# Fitting a helical minibinder to a minor tail protein

The site on this minor tail protein mixes aromatic and aliphatic side chains with charged groups and the exposed backbone of a strand. A binder has to cover the greasy patches while leaving polar atoms access to either water or a hydrogen-bond partner.

Target sequence: MIMINPSNVADFHAAGEGTYWWHDSATDAYLVTDTFDPPTTDSVYLMPWDGPWFAQWGENWAAAADQLNSVIARQEEEPTDG

Starting minibinder, 78 residues: SPSEEALEKEKERLRKLIEQIKEEIKKNPKYKKAIEKTLKRAERLIETAEDPDIEIFLAEGALEPILKMLRRANAAQA

A model of the two together, with the target as the first chain:
């Protein structure tokens, strides 16, 4: 289950432009790469490093993590059948 | 500030972006496994969006770099 901490966001921000963010569901680790290749077999792509996205938070990585967790947790549930 | 009309316009733009990504995957299917969960998540965000500033932003932030990367990879194969 994806549960992003503020330090995960800060680490990704520090990695810089041209990097990509992944979550390894097997180890519950957050990984950053400089190519668009999954770093592990169970990696699920999260988002790219995006300057404007980071800028909106003013280094409030707790707020950024809360937003990501709110949206992502909702999407980990399967859709209901129609 | 976005209106309901602007939200639907952004959703439609993102749906077209997803279609472009799917077409690029056909040209180089080795990336399909790497992005298919992310692509499915973006589709869910677009369809279920209740907070357009969060859900649409996250979907867009994921999709545009995927398309850019696929186009670069496909151009290198040509």
């Amino acid at each position: 289950m994806i549960m992003i901490n503020p330090s995960n966001v800060a680490d990704f921000h520090a990695a810089g432009e041209g990097t990509y963010w992944w979550h390894d569901s097997a180890t519950d680790a957050y990984l950053v790469t400089d190519t668009f290749d999954p770093p592990t077999t169970d990696s699920v792509y999260l988002m790219p490093w995006d300057g404007p996205w980071f800028a909106q938070w003013g280094e409030n990585w707790a707020a950024a993590a809360d937003q990501l967790n709110s949206v992502i947790a909702r999407q980990e549930e399967e859709p209901t059948d129609g | 500030s976005p209106s309901e009309e602007a939200l639907e316009k952004e959703k439609e733009r993102l749906r077209k972006l997803i279609e472009q990504i799917k077409e690029e995957i056909k040209k180089n299917p080795k990336y399909k496994k790497a992005i298919e969960k992310t692509l499915k998540r973006a589709e869910r965000l677009i369809e279920t969006a209740e907070d357009p500033d969060i859900e649409i932003f996250l979907a867009e932030g994921a999709l545009e770099p995927i398309l850019k990367m696929l186009r670069r990879a496909n151009a290198a194969q040509a």

Every structure and every effect on binding described here is a computed prediction, not a measurement.

The binder meets the target through its second and third helices. Each candidate adds substitutions to the current lead, initially the starting design, and is compared with it. Substitutions are carried forward only when the candidate ranks higher.

## T38E/R41L

Binder Thr38 and Arg41, in helix 2, both hydrogen-bond to the backbone of target Tyr45. Thr38 also rests against that residue, and Arg41 against target Gln75.

Predicted affinity falls, and the binder cannot be placed reliably. Neither new side chain can donate a hydrogen bond, which may leave polar target groups unsatisfied, but their effects cannot be separated.

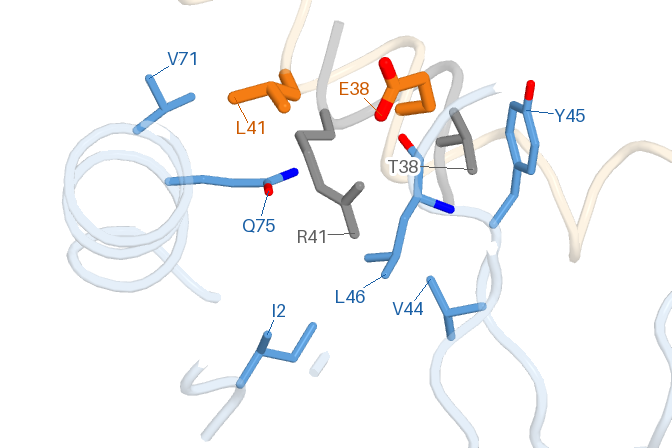
T38E/R41L near target Val44, Tyr45 and Gln75, with old side chains gray, new ones orange and target residues blue. Only one of the repeated predictions is pictured each time, with dashes for its possible hydrogen bonds; some don't hold up in repeat predictions, and the text doesn't count them.

## R44E/E50F

Binder Arg44 in helix 2 lies against target Pro79, while binder Glu50, in a loop, grazes target Arg74.

The pair is predicted to be harmless. Glu44 only brushes target Gln75 and Phe50 finds no lasting partner, suggesting that these positions contribute little in this pose.

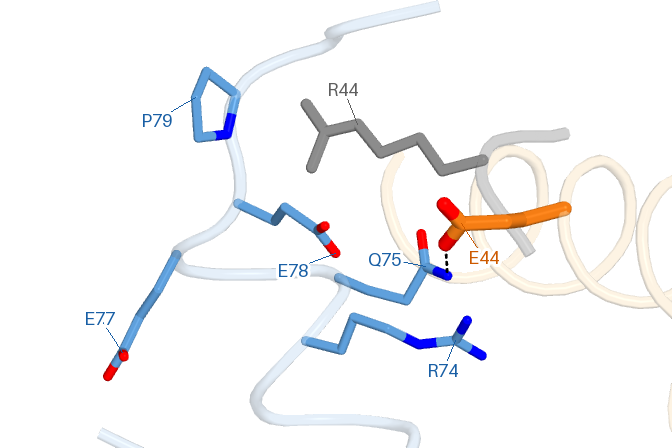
R44E beside target Gln75 and Pro79.

## K37L/T48S

In helix 2, binder Lys37 contacts target Val44, and binder Thr48 has no consistent contact.

The candidate ranks about level with the current lead. Leu37 reaches target Val44, Ile72 and Gln75, binder Lys33 meets target Asp42, and Ser48 stays unengaged. Leucine seems to suit this partly hydrophobic patch, yet the extra contact brings no predicted gain.

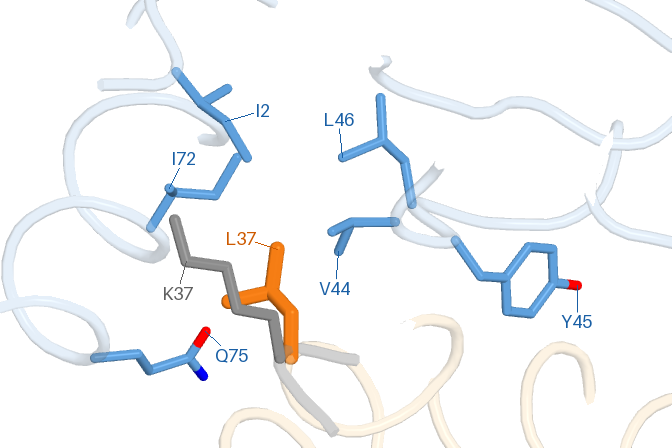
K37L near target Val44, Ile72 and Gln75, with the old binder laid onto the new pose.

## T38V/P65I

Binder Thr38 hydrogen-bonds to the target strand at Tyr45, and binder Pro65 in helix 3 sits against target Pro48.

This candidate is predicted to bind worse, with no dependable pose. Valine puts a methyl group in place of a hydroxyl, and branched isoleucine may fit poorly where proline sat. Either could be responsible.

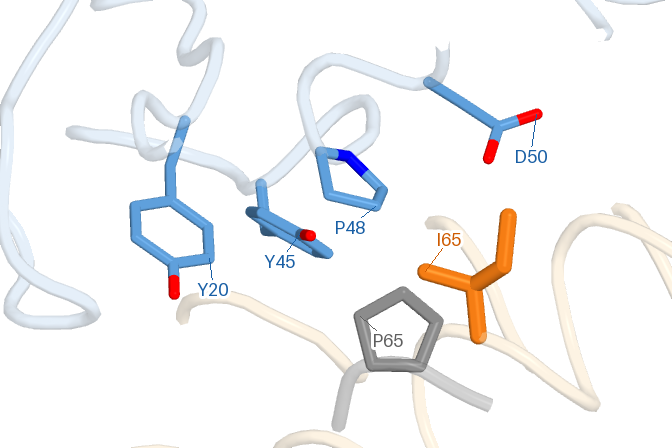
P65I near target Tyr20, Tyr45 and Pro48.

## E50V/E55V

Binder Glu50 lightly touches target Arg74. Binder Glu55 in helix 3 forms a salt bridge with that arginine and leans on target Val71.

The modelled interaction gets weaker, and its geometry is uncertain. Removing both acids near Arg74 may be costly, as may placing valine, a poor helix former, in helix 3.

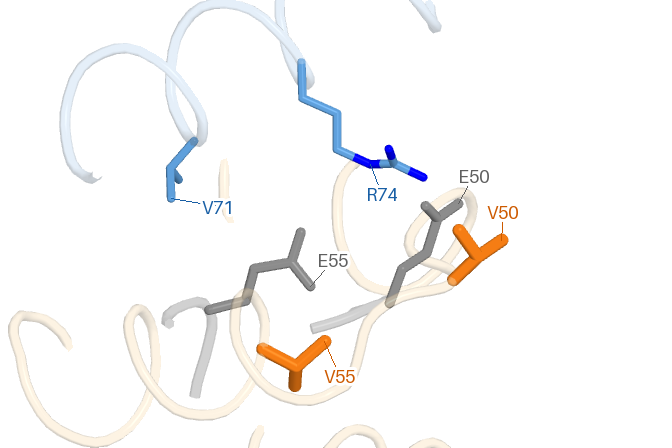
E50V/E55V beside target Val71 and Arg74.

## G61F/P65Y

Binder Gly61 and Pro65 lie a turn apart in helix 3. The glycine just reaches target Pro48, and the proline rests on it.

Predicted affinity is essentially unchanged. Phe61 covers target Met47, Pro48 and Asp50, Tyr65 keeps the Pro48 contact, and binder Glu55 now also lies against target Arg74. There appears to be room for aromatic rings here, but no net reward.

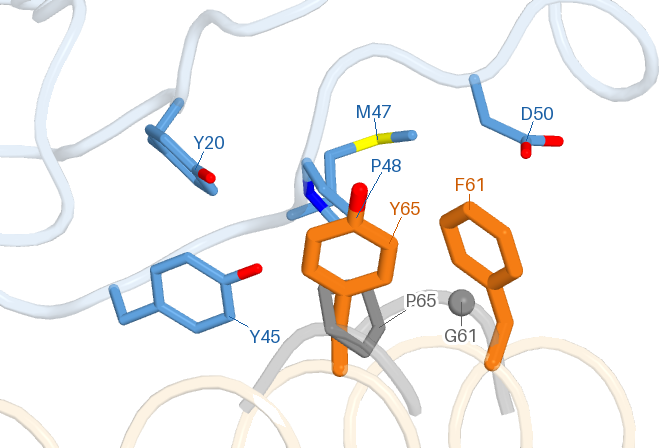
G61F/P65Y near target Met47, Pro48 and Asp50.

## E55D/F57L

In helix 3, binder Glu55 engages target Val71 and Arg74, while binder Phe57 meets target Trp53.

The ranking holds about steady. Asp55 keeps the salt bridge but loses Val71, and Leu57 only skims target Trp53 and Gln56. The aromatic pairing therefore looks dispensable.

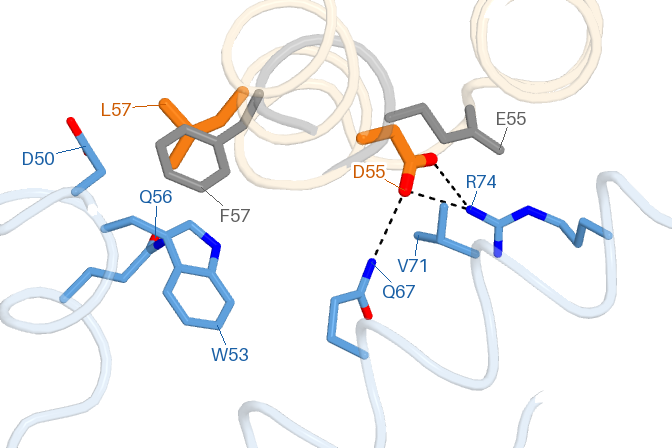
E55D/F57L with target Trp53, Gln56, Val71 and Arg74.

## L45A/P65A

Binder Leu45 in helix 2 contacts target Val71, and binder Pro65 contacts target Pro48.

Changing both to alanine is predicted to be harmless. Ala45 scarcely reaches target Gln75, but Ala65 fits against target Tyr45 and Pro48, and binder Arg41 gains a salt bridge to target Glu76. These gains may offset the lost leucine contact.

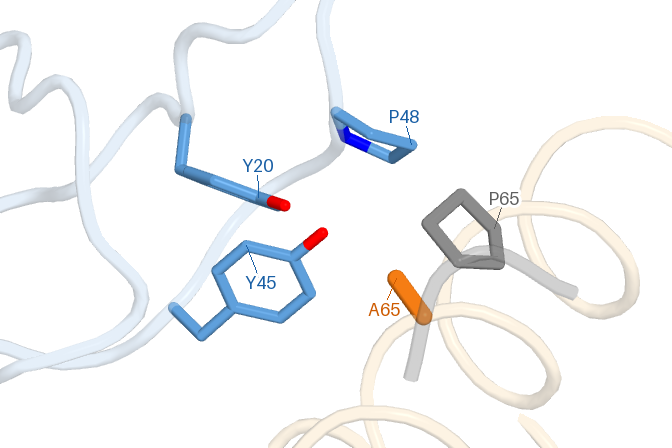
P65A beside target Tyr20, Tyr45 and Pro48.

## I54L/E55A

Binder Ile54 in helix 3 touches target Gln67. Its neighbour Glu55 touches target Val71 and pairs with target Arg74.

The modelled interaction is about as strong as before. Leu54 spans Gln67 and Val71, while Ala55 makes no sustained contact. The salt bridge seems unnecessary, at least when leucine takes over the Val71 contact.

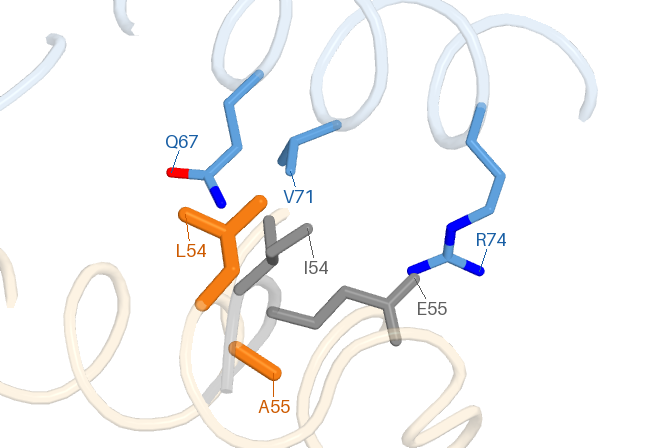
I54L/E55A near target Gln67, Val71 and Arg74.

## K37L/E55M

Binder Lys37 lies along target Val44, and binder Glu55 engages target Val71 and Arg74.

The candidate ranks lower and yields no trustworthy pose. Because K37L is tolerated alongside T48S, suspicion falls on Met55 or the combination. Lost charge alone is a poor explanation, since Ala55 is also tolerated.

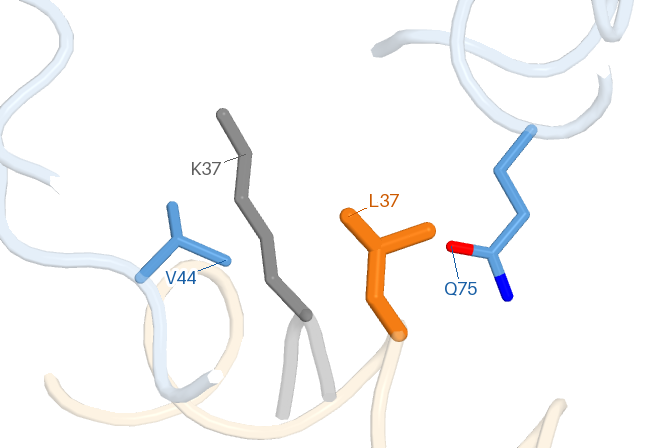
K37L beside target Val44 and Gln75.

## I35V/R41F

Binder Ile35 in helix 2 contacts target Phe36. Binder Arg41 hydrogen-bonds to the backbone of target Tyr45 and lies against target Gln75.

The pair is predicted to be harmful, leaving the binder's placement unclear. As with Leu41, a hydrophobic residue may be unsuitable among these polar groups, although shortening Ile35 could contribute.

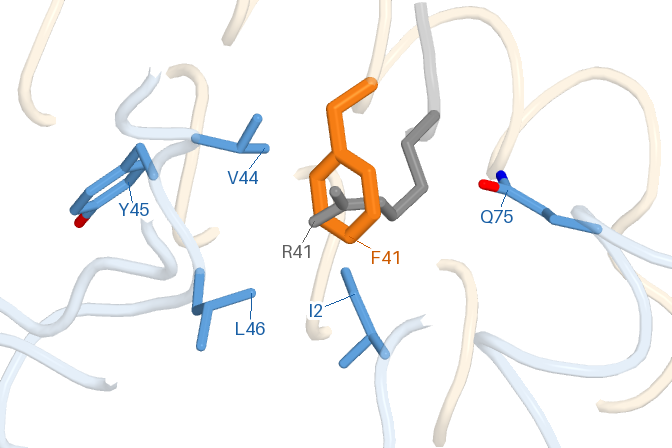
R41F near target Val44, Tyr45 and Gln75.

## T38A/R44Q

Binder Thr38 hydrogen-bonds to the backbone of target Tyr45, and binder Arg44 rests on target Pro79.

Predicted affinity hardly moves. Ala38 still touches Tyr45 without the hydrogen bond, and Gln44 meets target Gln75. Binder Lys37 adds a backbone hydrogen bond to Gln75, and binder Pro65 reaches target Tyr20. A small residue at 38 may suffice when other contacts compensate.

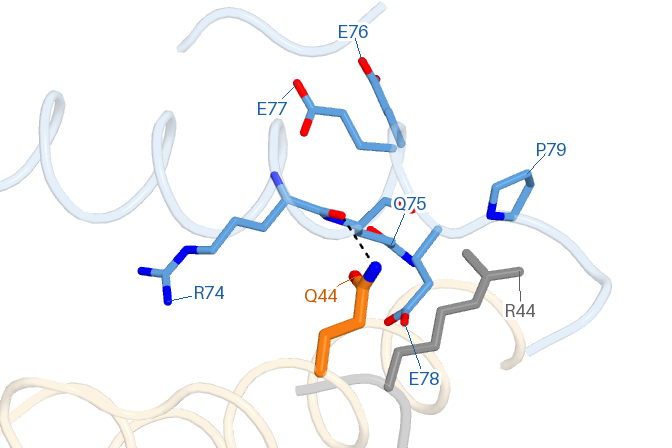
R44Q near target Gln75 and Pro79.

## I35S/I66A

Binder Ile35 and Ile66 approach target Phe36 from helices 2 and 3, and Ile66 also touches target Tyr45.

The candidate is predicted to bind about equally well, although the pose shifts. Ser35 disengages, Ala66 keeps Phe36, and helix 2 loses contacts with target Val44, Gln75 and the Tyr45 backbone. Helix 3 may compensate: binder Phe57 meets target Met47, while binder Ala62 touches Tyr45 and the backbone of binder Gly61 hydrogen-bonds to it.

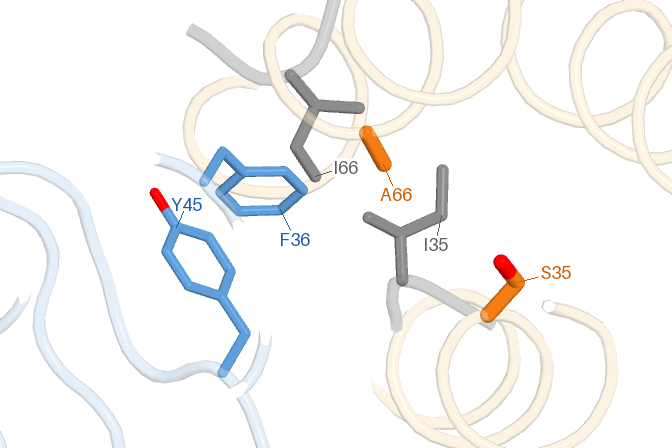
I35S/I66A beside target Phe36 and Tyr45.

## R41N/G61S

Binder Arg41 reaches target Gln75 and the backbone of target Tyr45, while binder Gly61 makes glancing contact with target Pro48.

Predicted affinity rises, and this candidate becomes the current lead. Asn41 lies against Gln75 and hydrogen-bonds to it through both side chain and backbone. Ser61 contacts and hydrogen-bonds to target Asp50, and the backbone of binder Ala62 bonds to Tyr45. Short polar side chains plausibly match these nearby partners, though neither substitution can be credited alone.

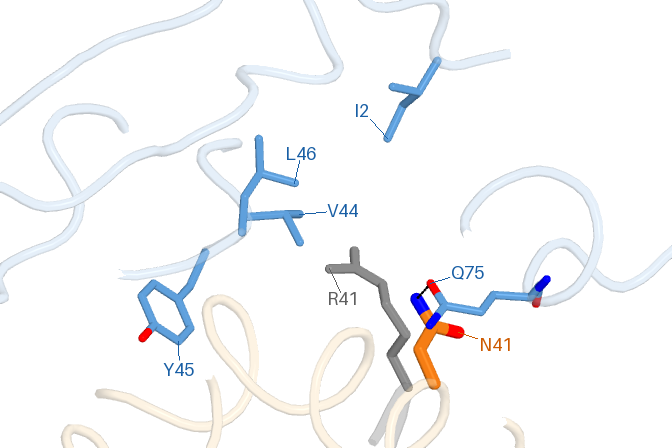
R41N with target Val44, Tyr45 and Gln75.

## K37R/L45V

In the current lead, which now carries R41N/G61S, binder Lys37 forms a salt bridge with target Glu76, and binder Leu45 touches target Val71.

The modelled interaction weakens, and no reliable arrangement emerges to explain why. Arginine keeps the charge but has a bulkier tip, while valine is shorter and less suited to a helix, so either might disturb the fit.

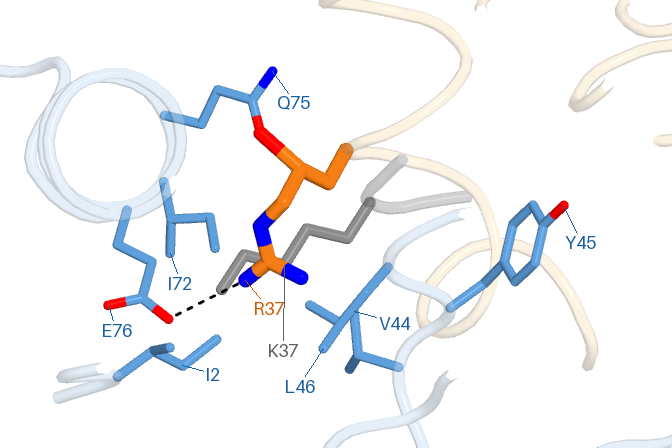
K37R near target Val44, Gln75 and Glu76.

## A34I/P65N

Binder Ala34 in helix 2 touches target Pro38 and shares a backbone-to-backbone hydrogen bond with target Tyr45. Binder Pro65 rests against target Tyr20 and Pro48.

This candidate ranks far higher and becomes the current lead. The pose shifts, with Ile34 against Pro38 and Asn65 against target Phe36. Binder Lys37 now contacts target Asp42, taking over a salt bridge from binder Lys33. Binder Asn41 moves its packing from target Gln75 to Val44, and binder Leu45 leaves target Val71.

Isoleucine may cover Pro38 more fully, and replacing proline may relax helix 3. However, earlier candidates lose Pro65 without gain, so the benefit probably depends on these particular residues and the rearranged interface.

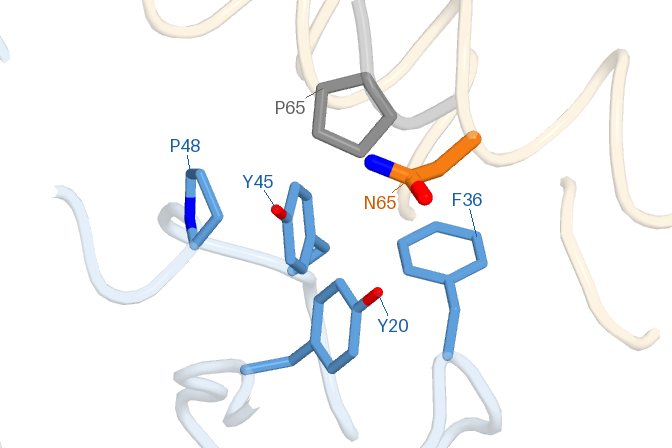
P65N among target Tyr20, Phe36, Tyr45 and Pro48.

## R44S/E47K

Binder Arg44 now hydrogen-bonds to the backbone of target Gln75, and binder Glu47, also in helix 2, grazes target Pro79.

Predicted affinity falls sharply, and the pose becomes uncertain. Glutamate and glutamine are tolerated at 44 in the starting design, so the arginine may matter more in the shifted pose. The charge reversal at 47 could also be responsible.

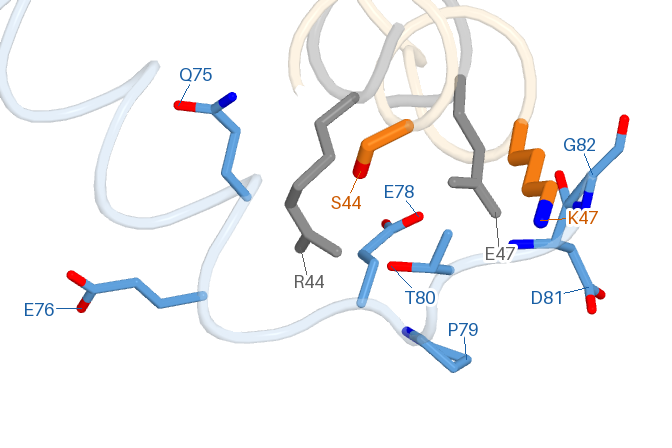
R44S/E47K near target Gln75, Glu78 and Pro79, with the variant laid onto the earlier design's pose.

## The best design: A34I/R41N/G61S/P65N

The best design combines R41N/G61S with A34I/P65N. It ranks far above the starting design, and its interface is predicted with confidence.

Final sequence: SPSEEALEKEKERLRKLIEQIKEEIKKNPKYKKIIEKTLKNAERLIETAEDPDIEIFLAESALENILKMLRRANAAQA

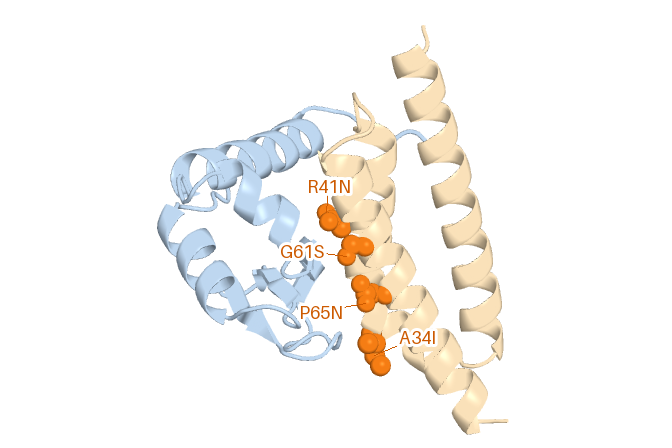
The whole final complex, with the target pale blue, the binder pale orange and side chains that differ from the start as orange spheres.

## What this target wants from a binder

On binder helix 2, the predictions favor hydrophobic Ile34 against target Pro38, positive Lys37 beside target Asp42, and small Thr38 bonding to the backbone of target Tyr45. They also favor hydrogen-bonding side chains, Asn41 and Arg44, directed at target Gln75.

On helix 3, the favored design uses nonpolar Ile54 to cover target Gln67, Leu68 and Val71, and Phe57 and Leu58 to cover target Met47. The small binder residues Ser61 and Ala62 meet target Tyr45, which is now the serine's hydrogen-bond partner. Polar Asn65 joins hydrophobic Ile66 and Met69 around target Phe36. Binder Glu55 pairs with target Arg74, although that bridge appears dispensable in the starting pose.

The predictions disfavor candidates with leucine or phenylalanine at binder position 41, glutamate or valine at 38, or valine or methionine at 55, as well as the pairs K37R/L45V and R44S/E47K. Each warning comes from paired substitutions, so blame on any single residue is tentative. Added hydrophobic contact does not by itself ensure higher predicted affinity; the favored interface combines it with short polar side chains placed within reach of their partners.